A nanobody against a phage gp6-like head-tail connector protein

A surface that mixes charged and oily groups poses a chemical problem: a binder must cover the hydrophobic side chains without leaving the nearby charges stripped of water and unpaired. The site considered here, on a phage gp6-like head-tail connector protein from Actinomyces sp., was such a surface. Its helices presented aspartates, tyrosines and an arginine, and its loops added several hydrophobic residues.

Target sequence: MDEENTARLLEYLQLRLRAGSMDIPDLEIVLDYAITLVTDYASKDTPQGMIELAILEVSADLWAKRDARGGILDSPFEGGAPTRLARDPLTAAYPILDRYRGIVFA

Starting nanobody (VHH): EVQLQESGGGLVQAGGSLRLSCAASGSISSRSVVGWYRQAPGKQREVVAVIYTLGSLKYVDSVKGRFTISRDNAKNTVYLQMNSLKPEDTAVYYCNVLPLTPQMREEWGKGTLVTVSS

Folding the sequences together gives this model.
């Protein structure tokens, strides 16, 4: 993913999520993480447009979860019991990417 | 290259249970999706259950709540626990590793036959 493409996705994501200027550094972190996850998972045969769509959907999902945590990096997070819910950040990508990996549920 | 062998099939009455095993000859790549598939006579092979690369599970709707896919990393083995079996579950069951490029795996093993009688 080159810098021009990343900047374009960031701008789109900022508009879609209605993120303010103070949110941009956090949004960049979320986007970089989503790019890493999606490109590591996606089949090499996946069209670029579908990769970008998956990145945007994963980014939006991650952003929603980040807001729920209060958005402060210095917030104390206790090392409590592990959550029982799946913590798979790629969940939003599977409907988009799975067909290109040969994973098709009837 | 990792070789996979299915076992645990057999004849069982409707409502019964079976546990299928998929033994791997070596470590399965963390970039691979591991799955169980089945093929009933005269039908195309279909995906039954997968373990995604980050550990999430997905099932075909017809088996949700009845089948459980799991993995024992120490034994390099993937399992399919099949409960409340129905005659429509009758098929040859296969395990496979789904690499980043679908064409990388061209051959399927012999599978393990599951027959569910009414």
């Amino acid at each position: 993913m080159d810098e021009e493409n990343t900047a374009r996705l960031l701008e789109y994501l900022q508009l879609r999520l209605r993120a303010g200027s103070m949110d941009i550094p956090d949004l960049e972190i979320v986007l970089d993480y989503a790019i890493t996850l999606v490109t590591d998972y996606a089949s090499k045969d996946t069209p670029q447009g579908m990769i970008e769509l998956a990145i945007l959907e994963v980014s939006a999902d991650l952003w929603a979860k980040r807001d729920a945590r209060g958005g402060i990096l210095d917030s104390p997070f206790e090392g409590g019991a592990p959550t029982r819910l799946a913590r798979d950040p790629l969940t939003a990508a599977y409907p988009i990417l799975d067909r290109y990996r040969g994973i098709v549920f009837a | 290259e990792v070789q996979l062998q299915e076992s645990g099939g057999g004849l069982v009455q409707a409502g019964g249970s079976l546990r299928l095993s998929c033994a791997a000859s070596g470590s399965i790549s963390s970039r691979s999706v591991v799955g169980w598939y089945r093929q009933a006579p005269g039908k195309q092979r279909e995906v039954v259950a997968v373990i995604y690369t980050l550990g999430s599970l997905k099932y075909v709707d017809s088996v949700k709540g009845r089948f459980t896919i799991s993995r024992d990393n120490a034994k390099n083995t993937v399992y399919l626990q099949m409960n409340s079996l129905k005659p429509e579950d009758t098929a040859v069951y296969y395990c496979n590793v789904l690499p980043l490029t679908p064409q990388m795996r061209e051959e399927w093993g012999k599978g393990t036959l599951v027959t569910v009688s009414s």

Residues are numbered sequentially along each chain, not by an antibody scheme. Every structure and effect on binding below was a computed estimate, and none was measured.

In the starting model, the binder's CDR1 residue Arg31 formed a salt bridge with target Asp40. CDR2 lay against target Tyr41, Tyr94, Asp98 and the loop from Asp88 to Leu90. Binder Val47, Val50, Lys58 and Val60 gathered around target Phe105, while CDR3 made backbone hydrogen bonds to target Ser43 and Arg101. A script chose the substitutions, all in the binder, and each variant was made from the best design so far and compared with it.

1. Leu57Thr. Predicted outcome: a large loss of affinity. Binder Leu57, in CDR2, had no lasting contact with the target, yet the variant could not be docked with confidence. The contacts did not explain this result, and the starting design was kept.

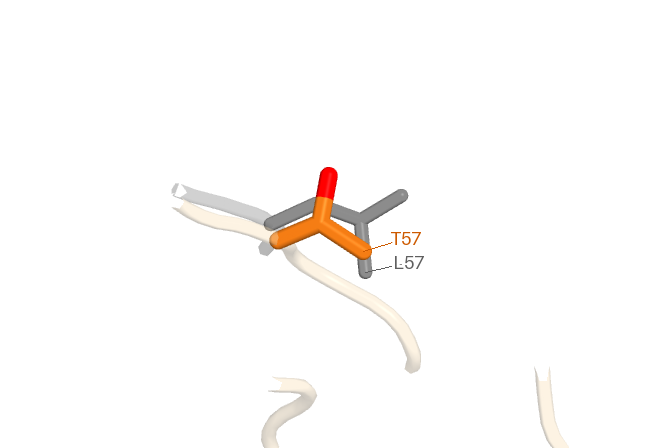
Leu57Thr overlaid on the earlier pose, with the old side chain gray and the new one orange; target residues, blue in these close-ups, are too distant to appear here. Each close-up shows one of several predicted models, with close polar atoms joined by dashes; the text counts only contacts that most of the models share.

2. Incorporating Thr53Ser + Leu57Thr + Thr101Gly was predicted to boost affinity. Binder Thr53 in CDR2 had rested on target Tyr41, and Thr101 in CDR3 had grazed target Ser43 and Asp45; none of the new residues held a steady contact. Elsewhere, binder Leu54, Leu98 and Leu100 gained packing against target Phe77, Arg101 and Tyr41, respectively. Binder Arg31 and Leu98 lost their backbone hydrogen bonds to target Arg101, and Val33 eased off target Ile103. Smaller side chains may have let the loops settle differently, but no single substitution could be credited. All were carried forward, including the Leu57Thr that had fared badly alone.

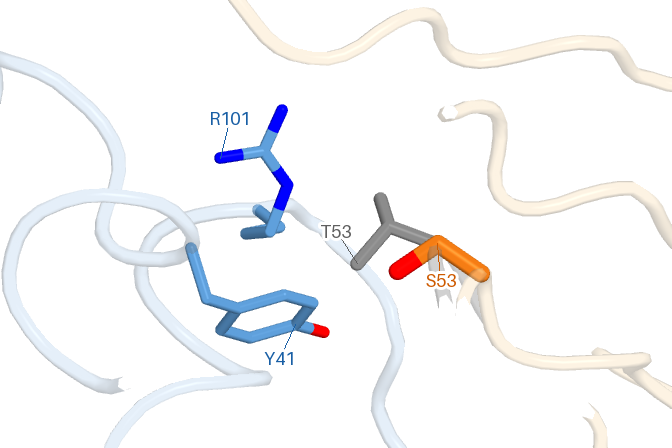
Thr53Ser with target Tyr41 and Arg101.

3. The Tyr52Ser + Leu54Ile + Leu100Lys variant's affinity was estimated to be far lower than that of the best design so far. Binder Tyr52 had lain against target Tyr41, Tyr94 and Asp98, hydrogen-bonding to the last. Leu54 had covered target Phe77 and Asp88 to Leu90, and Leu100 had leaned on Tyr41. No reliable pose emerged. Losing the aromatic ring was a plausible cause, though reshaping one leucine and putting a charge in place of the other could also have contributed.

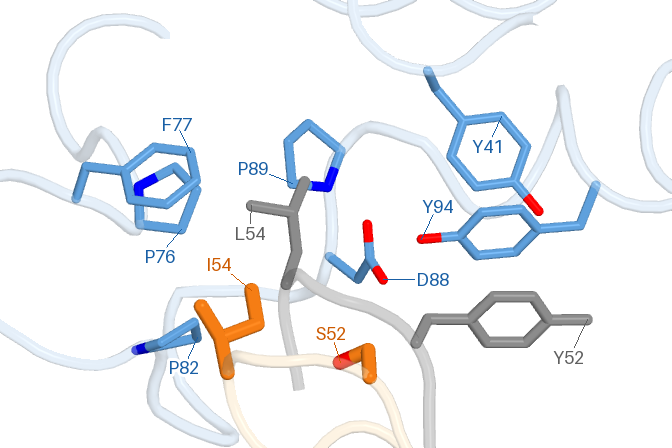
Tyr52Ser and Leu54Ile on the earlier pose, with target residues including Tyr41, Phe77, Pro89 and Tyr94.

4. With Val50Ser + Gly55Trp + Ser56Met in place, the modelled binder appeared to fall far short of the best design so far. In CDR2, Val50 had packed against target Phe105, Ser56 had hydrogen-bonded to target Asp88, and Gly55 had no stable partner. The variant's placement was uncertain. Serine offers a phenyl ring little oily surface, methionine cannot replace a hydroxyl, and tryptophan needs room, so any of these could have mattered.

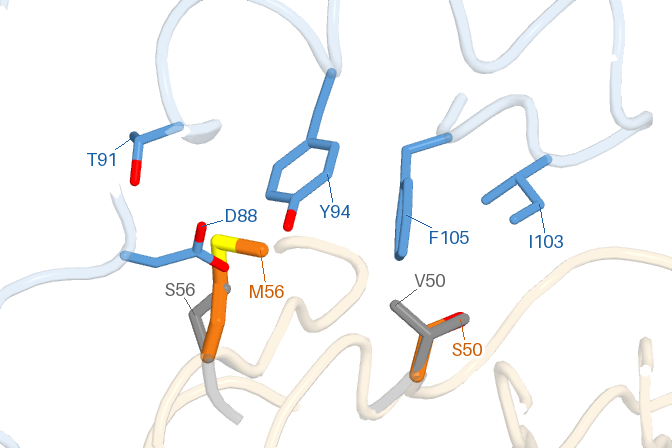
Val50Ser and Ser56Met on the earlier pose, with target residues including Asp88, Tyr94 and Phe105.

5. If Lys58Phe was made, binding was expected to be much poorer. Binder Lys58 had lain against target Phe105, probably using its hydrocarbon stem, and the variant gave no trustworthy pose. Pairing aromatic rings can look attractive, but this spot may have suited a flexible chain whose charged tip could stay in water.

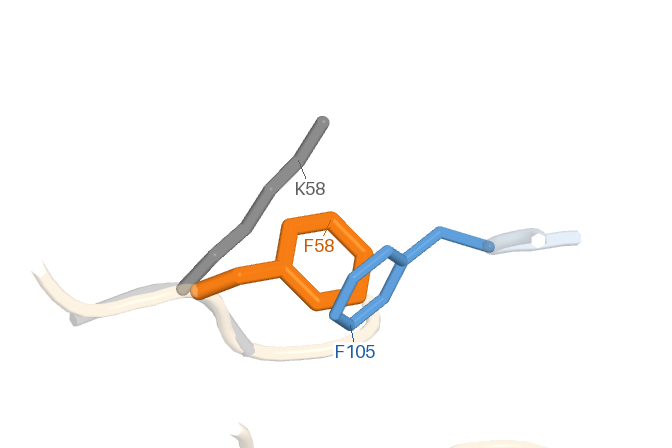
Lys58Phe on the earlier pose, beside target Phe105.

6. Leu100Glu. Predicted outcome: a loss of affinity. Where the binder's leucine had packed against target Tyr41, glutamate only brushed target Ser43 and Arg101, and the pose moved. Binder Val33 and Leu98 gained contact with target Ile103, and Pro102 with Asp45, while Leu54 lost target Phe77 and Leu98 lost Arg101. A carboxylate was presumably a poor replacement for hydrocarbon beside the tyrosine ring.

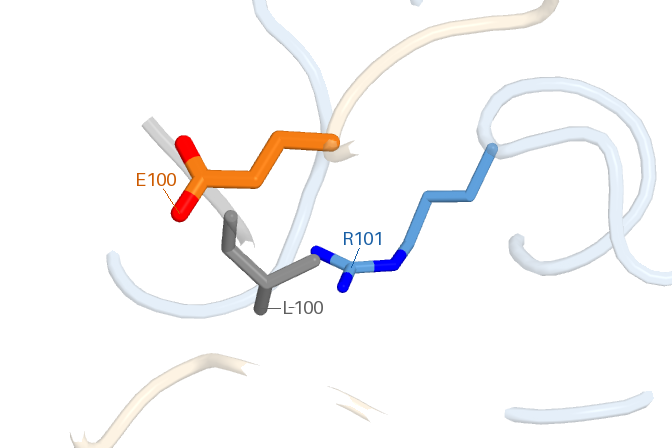
Leu100Glu near target Arg101, with the old binder laid onto the new pose.

7. Incorporating Tyr52Gly was predicted to reduce affinity sharply. It removed the binder ring that had touched target Tyr41 and Tyr94, along with the hydroxyl that bonded to Asp98, and no convincing complex remained. As a lone substitution, it gave direct support to the idea that Tyr52 anchored the interface.

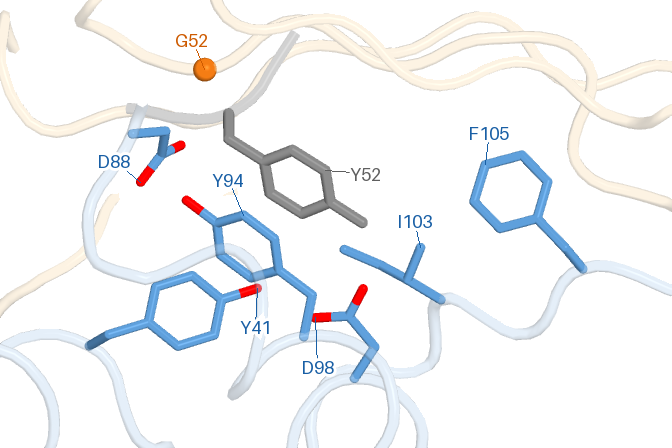
Tyr52Gly on the earlier pose, with target residues including Tyr41, Tyr94 and Asp98.

8. The Val33Gln + Ser56His + Lys58Ile variant's affinity was estimated to be far below that of the best design so far. Binder Val33, in CDR1, had lightly touched target Tyr41 and Ile103, while Ser56 had bonded to Asp88 and Lys58 had flanked Phe105. The variant could not be placed reliably. Histidine may have been too bulky for the serine's role, or isoleucine too stiff for the lysine's, but the effects were inseparable.

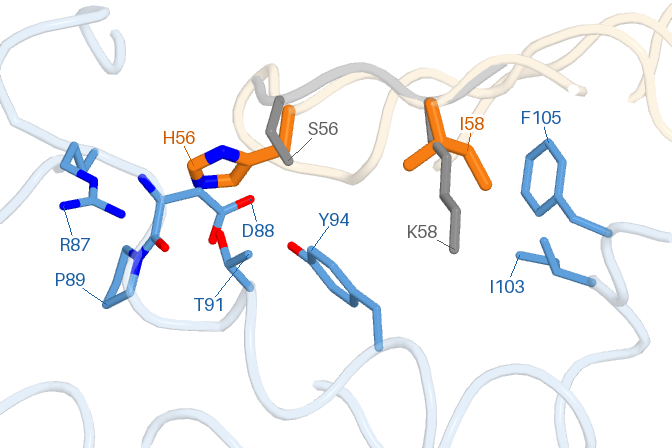
Ser56His and Lys58Ile on the earlier pose, with target residues including Asp88 and Phe105.

9. With Leu98Ala in place, the modelled binder appeared to outbind the best design so far. This CDR3 leucine had pressed against target Arg101, which alanine only grazed. Binder Leu100 now reached target Asp40 as well as Tyr41, although Leu54 lost target Phe77. Trimming the side chain may have allowed CDR3 to seat more comfortably, a reminder that an existing contact need not be a helpful one. This variant became the best design so far.

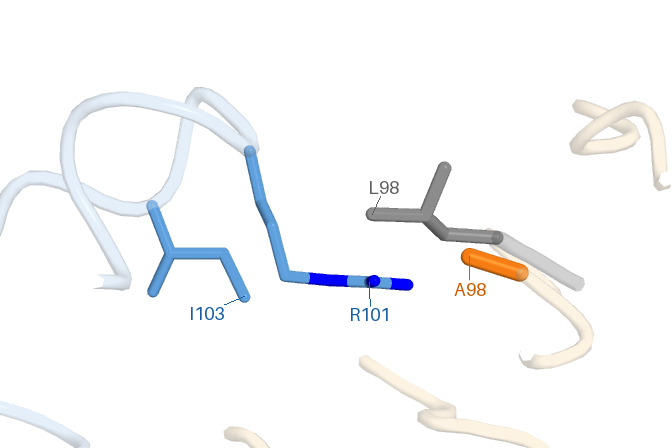
Leu98Ala with target Arg101 and Ile103.

10. If Tyr52Trp + Ser56Tyr + Leu100Asn was introduced, binding was expected to be much poorer. The original binder residues had engaged the target's Tyr41, Tyr94 and Asp98 patch, its Asp88, and its Asp40 and Tyr41, respectively. No dependable pose was found. Tryptophan remained aromatic but lacked the hydroxyl, tyrosine greatly enlarged position 56, and asparagine made position 100 polar; each was a possible liability.

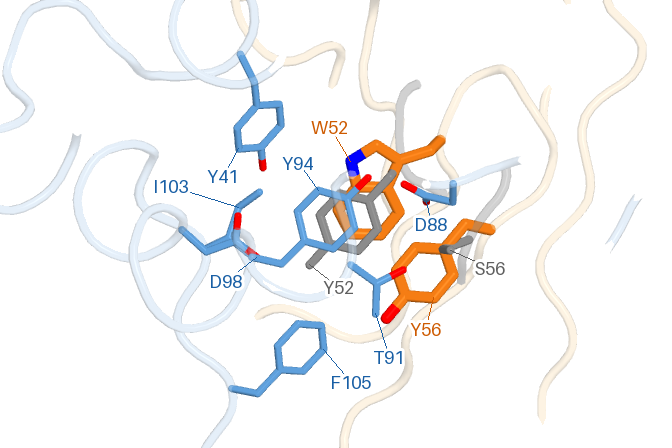
Tyr52Trp and Ser56Tyr on the earlier pose, with target residues including Tyr41, Asp88, Tyr94 and Asp98.

11. Leu100His. Predicted outcome: a large loss of affinity. Binder Leu100 had fitted against target Asp40 and Tyr41, and with histidine the binding mode was unresolved. A flat, polar ring apparently could not stand in for a branched aliphatic chain.

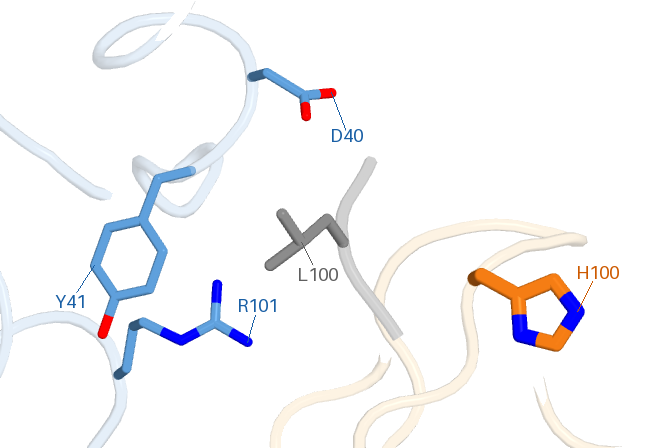
Leu100His on the earlier pose, with target Asp40, Tyr41 and Arg101.

12. Incorporating Gly55Val + Leu100Met + Gly101Arg was predicted to reduce affinity greatly. Binder Val55 skimmed target Ala86 as well as the Asp88 that glycine had brushed. Met100 kept the packing on target Asp40 and Tyr41 and added a backbone hydrogen bond to target Arg101. The binder's new Arg101 formed a salt bridge with target Asp40, which glycine had scarcely reached. Binder Pro99 also gained a backbone bond to target Arg101, and Pro102 met that residue and Ser43. These added contacts did not explain the loss; replacing the glycines may have strained the loops.

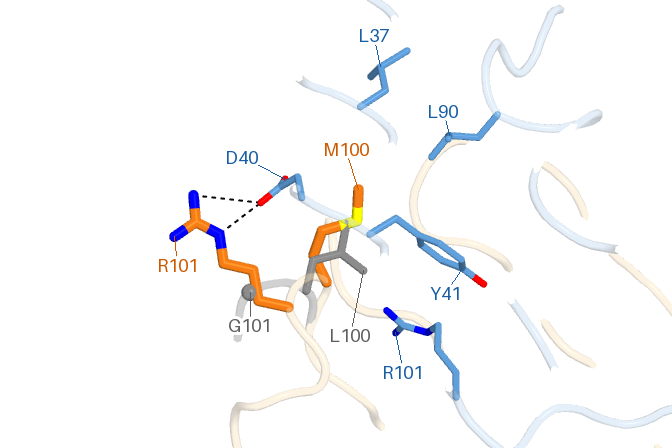
Leu100Met and Gly101Arg with target residues including Asp40, Tyr41 and Arg101.

13. The Val33Gln + Leu100Phe + Gly101Lys variant's affinity was estimated to be much lower than that of the best design so far. Binder Val33 and Leu100 had by now both settled against target Tyr41, with Leu100 also meeting Asp40 and Gly101 just reaching it. The variant had no credible pose. Enlarging all these residues may have crowded that patch, though none could be singled out.

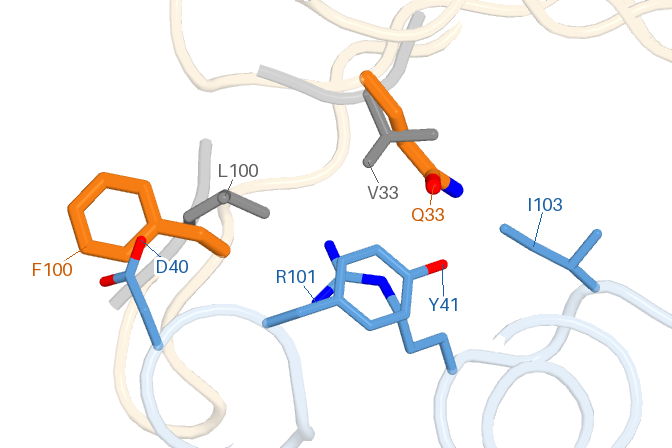
Val33Gln and Leu100Phe on the earlier pose, with target Asp40, Tyr41, Arg101 and Ile103.

14. With Pro99Ile in place, the modelled binder appeared to underperform the best design so far by a wide margin. Binder Pro99 had made only glancing contact with target Arg101, yet the variant could not be confidently positioned. Proline restricts the backbone, so its role may have been to shape CDR3.

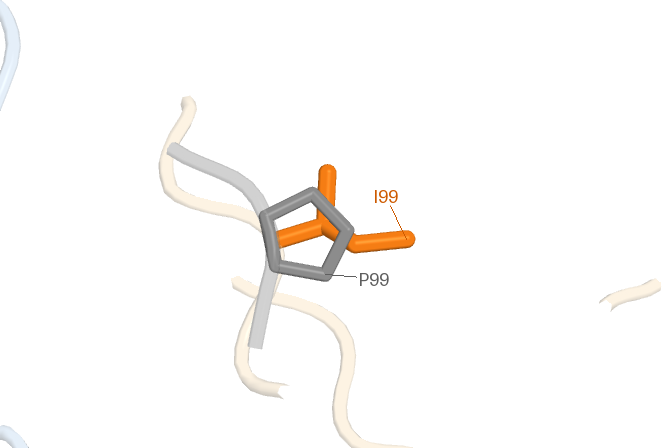
Pro99Ile on the earlier pose, with no target residue near enough to draw.

15. If Leu100Gly was made, binding was expected to be poorer. The binder's packing on target Asp40 and Tyr41 gave way to faint contact with Ser43 and Arg101. Binder Ala98 reached target Ile103, and Pro99 gained packing and a backbone hydrogen bond with target Arg101. These gains apparently did not make up for the missing leucine.

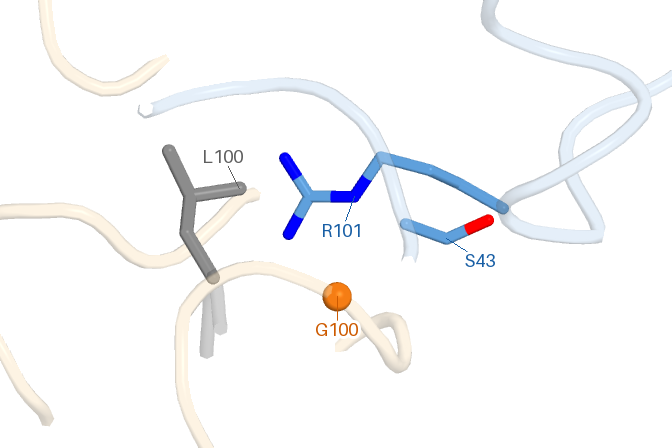
Leu100Gly with target Ser43 and Arg101, the old binder laid onto the new pose.

16. Val34Met + Ala98Arg + Gly101Thr. Predicted outcome: a large loss of affinity. Binder position 34, in CDR1, had no steady target contact before or after. Arg98 packed against target Ile103, whereas alanine had grazed target Arg101; Thr101 lost glycine's faint contact with target Asp40, and the pose changed. Restoring bulk to CDR3, including a positive charge near the target's arginine, may have displaced the loop.

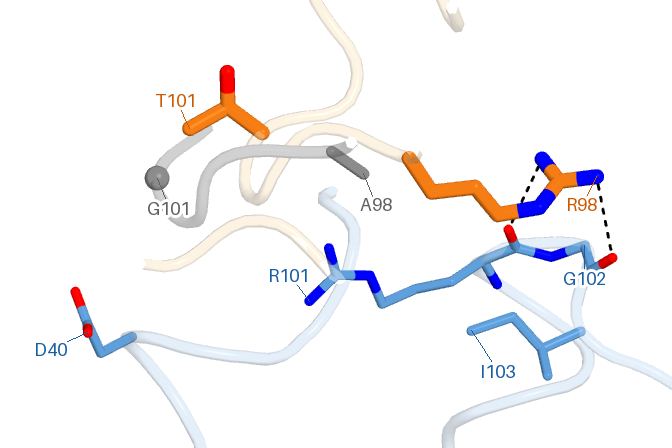
Ala98Arg and Gly101Thr with target Asp40, Arg101, Gly102 and Ile103.

17. Incorporating Tyr52Met was predicted to reduce affinity steeply, and it left the binder without a well-defined pose. Methionine is hydrophobic, but it offered neither a ring for target Tyr41 and Tyr94 nor a hydrogen-bond donor for Asp98. As with the other replacements here, the result suggested that tyrosine's particular combination mattered.

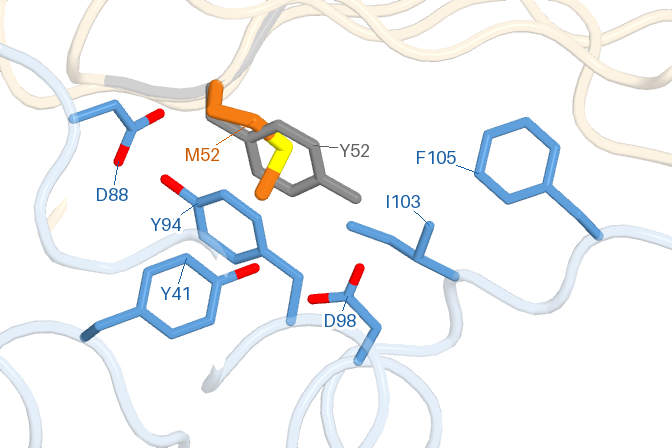
Tyr52Met on the earlier pose, with target residues including Tyr41, Tyr94 and Asp98.

18. The Gly101Thr variant's affinity was estimated to be far lower than that of the best design so far. Like glycine, the binder's threonine hardly touched target Asp40, but the pose shifted and neighboring Leu100 lost its packing on that aspartate. This lone reversal to the starting residue suggested that glycine's small size or backbone freedom helped position Leu100.

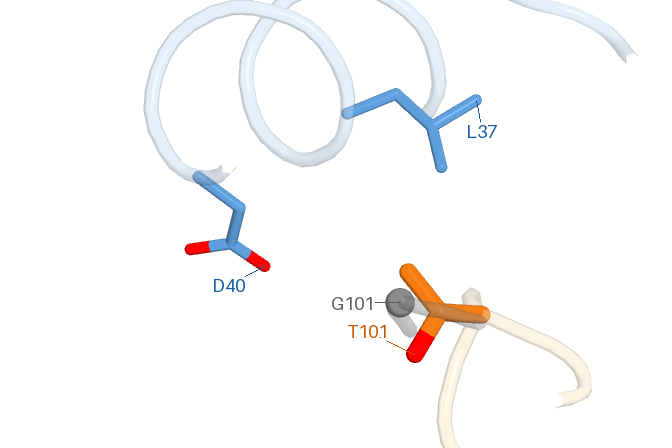
Gly101Thr with target Leu37 and Asp40, the old binder laid onto the new pose.

19. With Pro99Val in place, the modelled binder appeared to fall well below the best design so far. The binder's proline had only skimmed target Arg101, and valine, like isoleucine, produced no reliable complex. Because valine is close to proline in size, lost backbone constraint seemed a likelier reason than crowding.

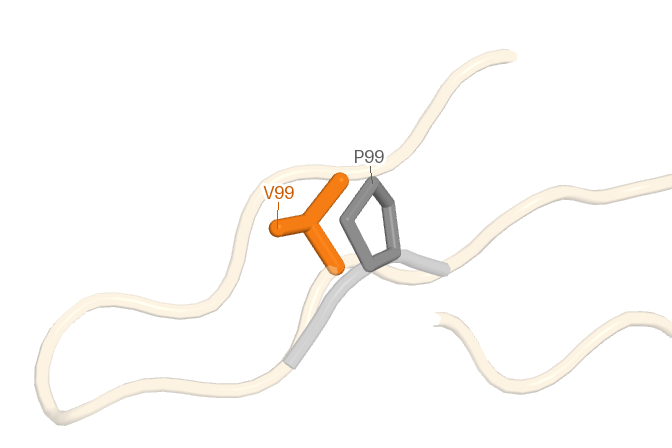
Pro99Val, with no target residue close enough to be shown.

The best design overall was variant 9, carrying Thr53Ser + Leu57Thr + Leu98Ala + Thr101Gly. It was predicted to bind far better than the starting nanobody, although its modelled interface was only moderately confident.

Final sequence: EVQLQESGGGLVQAGGSLRLSCAASGSISSRSVVGWYRQAPGKQREVVAVIYSLGSTKYVDSVKGRFTISRDNAKNTVYLQMNSLKPEDTAVYYCNVAPLGPQMREEWGKGTLVTVSS

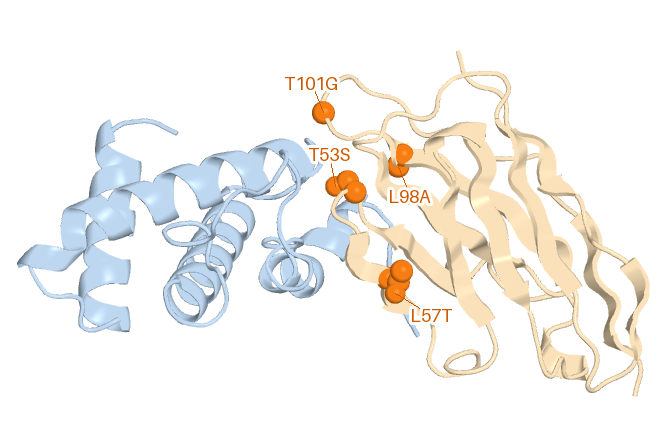
The final complex, with the target pale blue, the binder pale orange and side chains that differ from the start as orange spheres.

For this target, the predictions favored a binder with tyrosine at position 52, its ring against target Tyr41 and Tyr94 and its hydroxyl bonded to Asp98. They favored leucine at 100 against target Asp40 and Tyr41, and flexible Lys58 beside target Phe105. In CDR3 they preferred a small residue at 98, proline at 99 and glycine at 101, probably for loop shape more than direct contact.

Other contacts persisted but were not tested individually. Binder Arg31 supplied a positive charge for target Asp40, and Ser56 a small hydroxyl for Asp88. Aliphatic side chains did the rest: binder Val33 on target Tyr41, Leu54 on Asp88 to Leu90, and Val47, Val50 and Val60 around Phe105.

The predictions argued against replacing binder Tyr52, putting an aromatic ring at 58, making position 100 polar or removing its side chain, and adding bulk at 98 or 101. Extra contacts, even a salt bridge, did not by themselves improve predicted binding.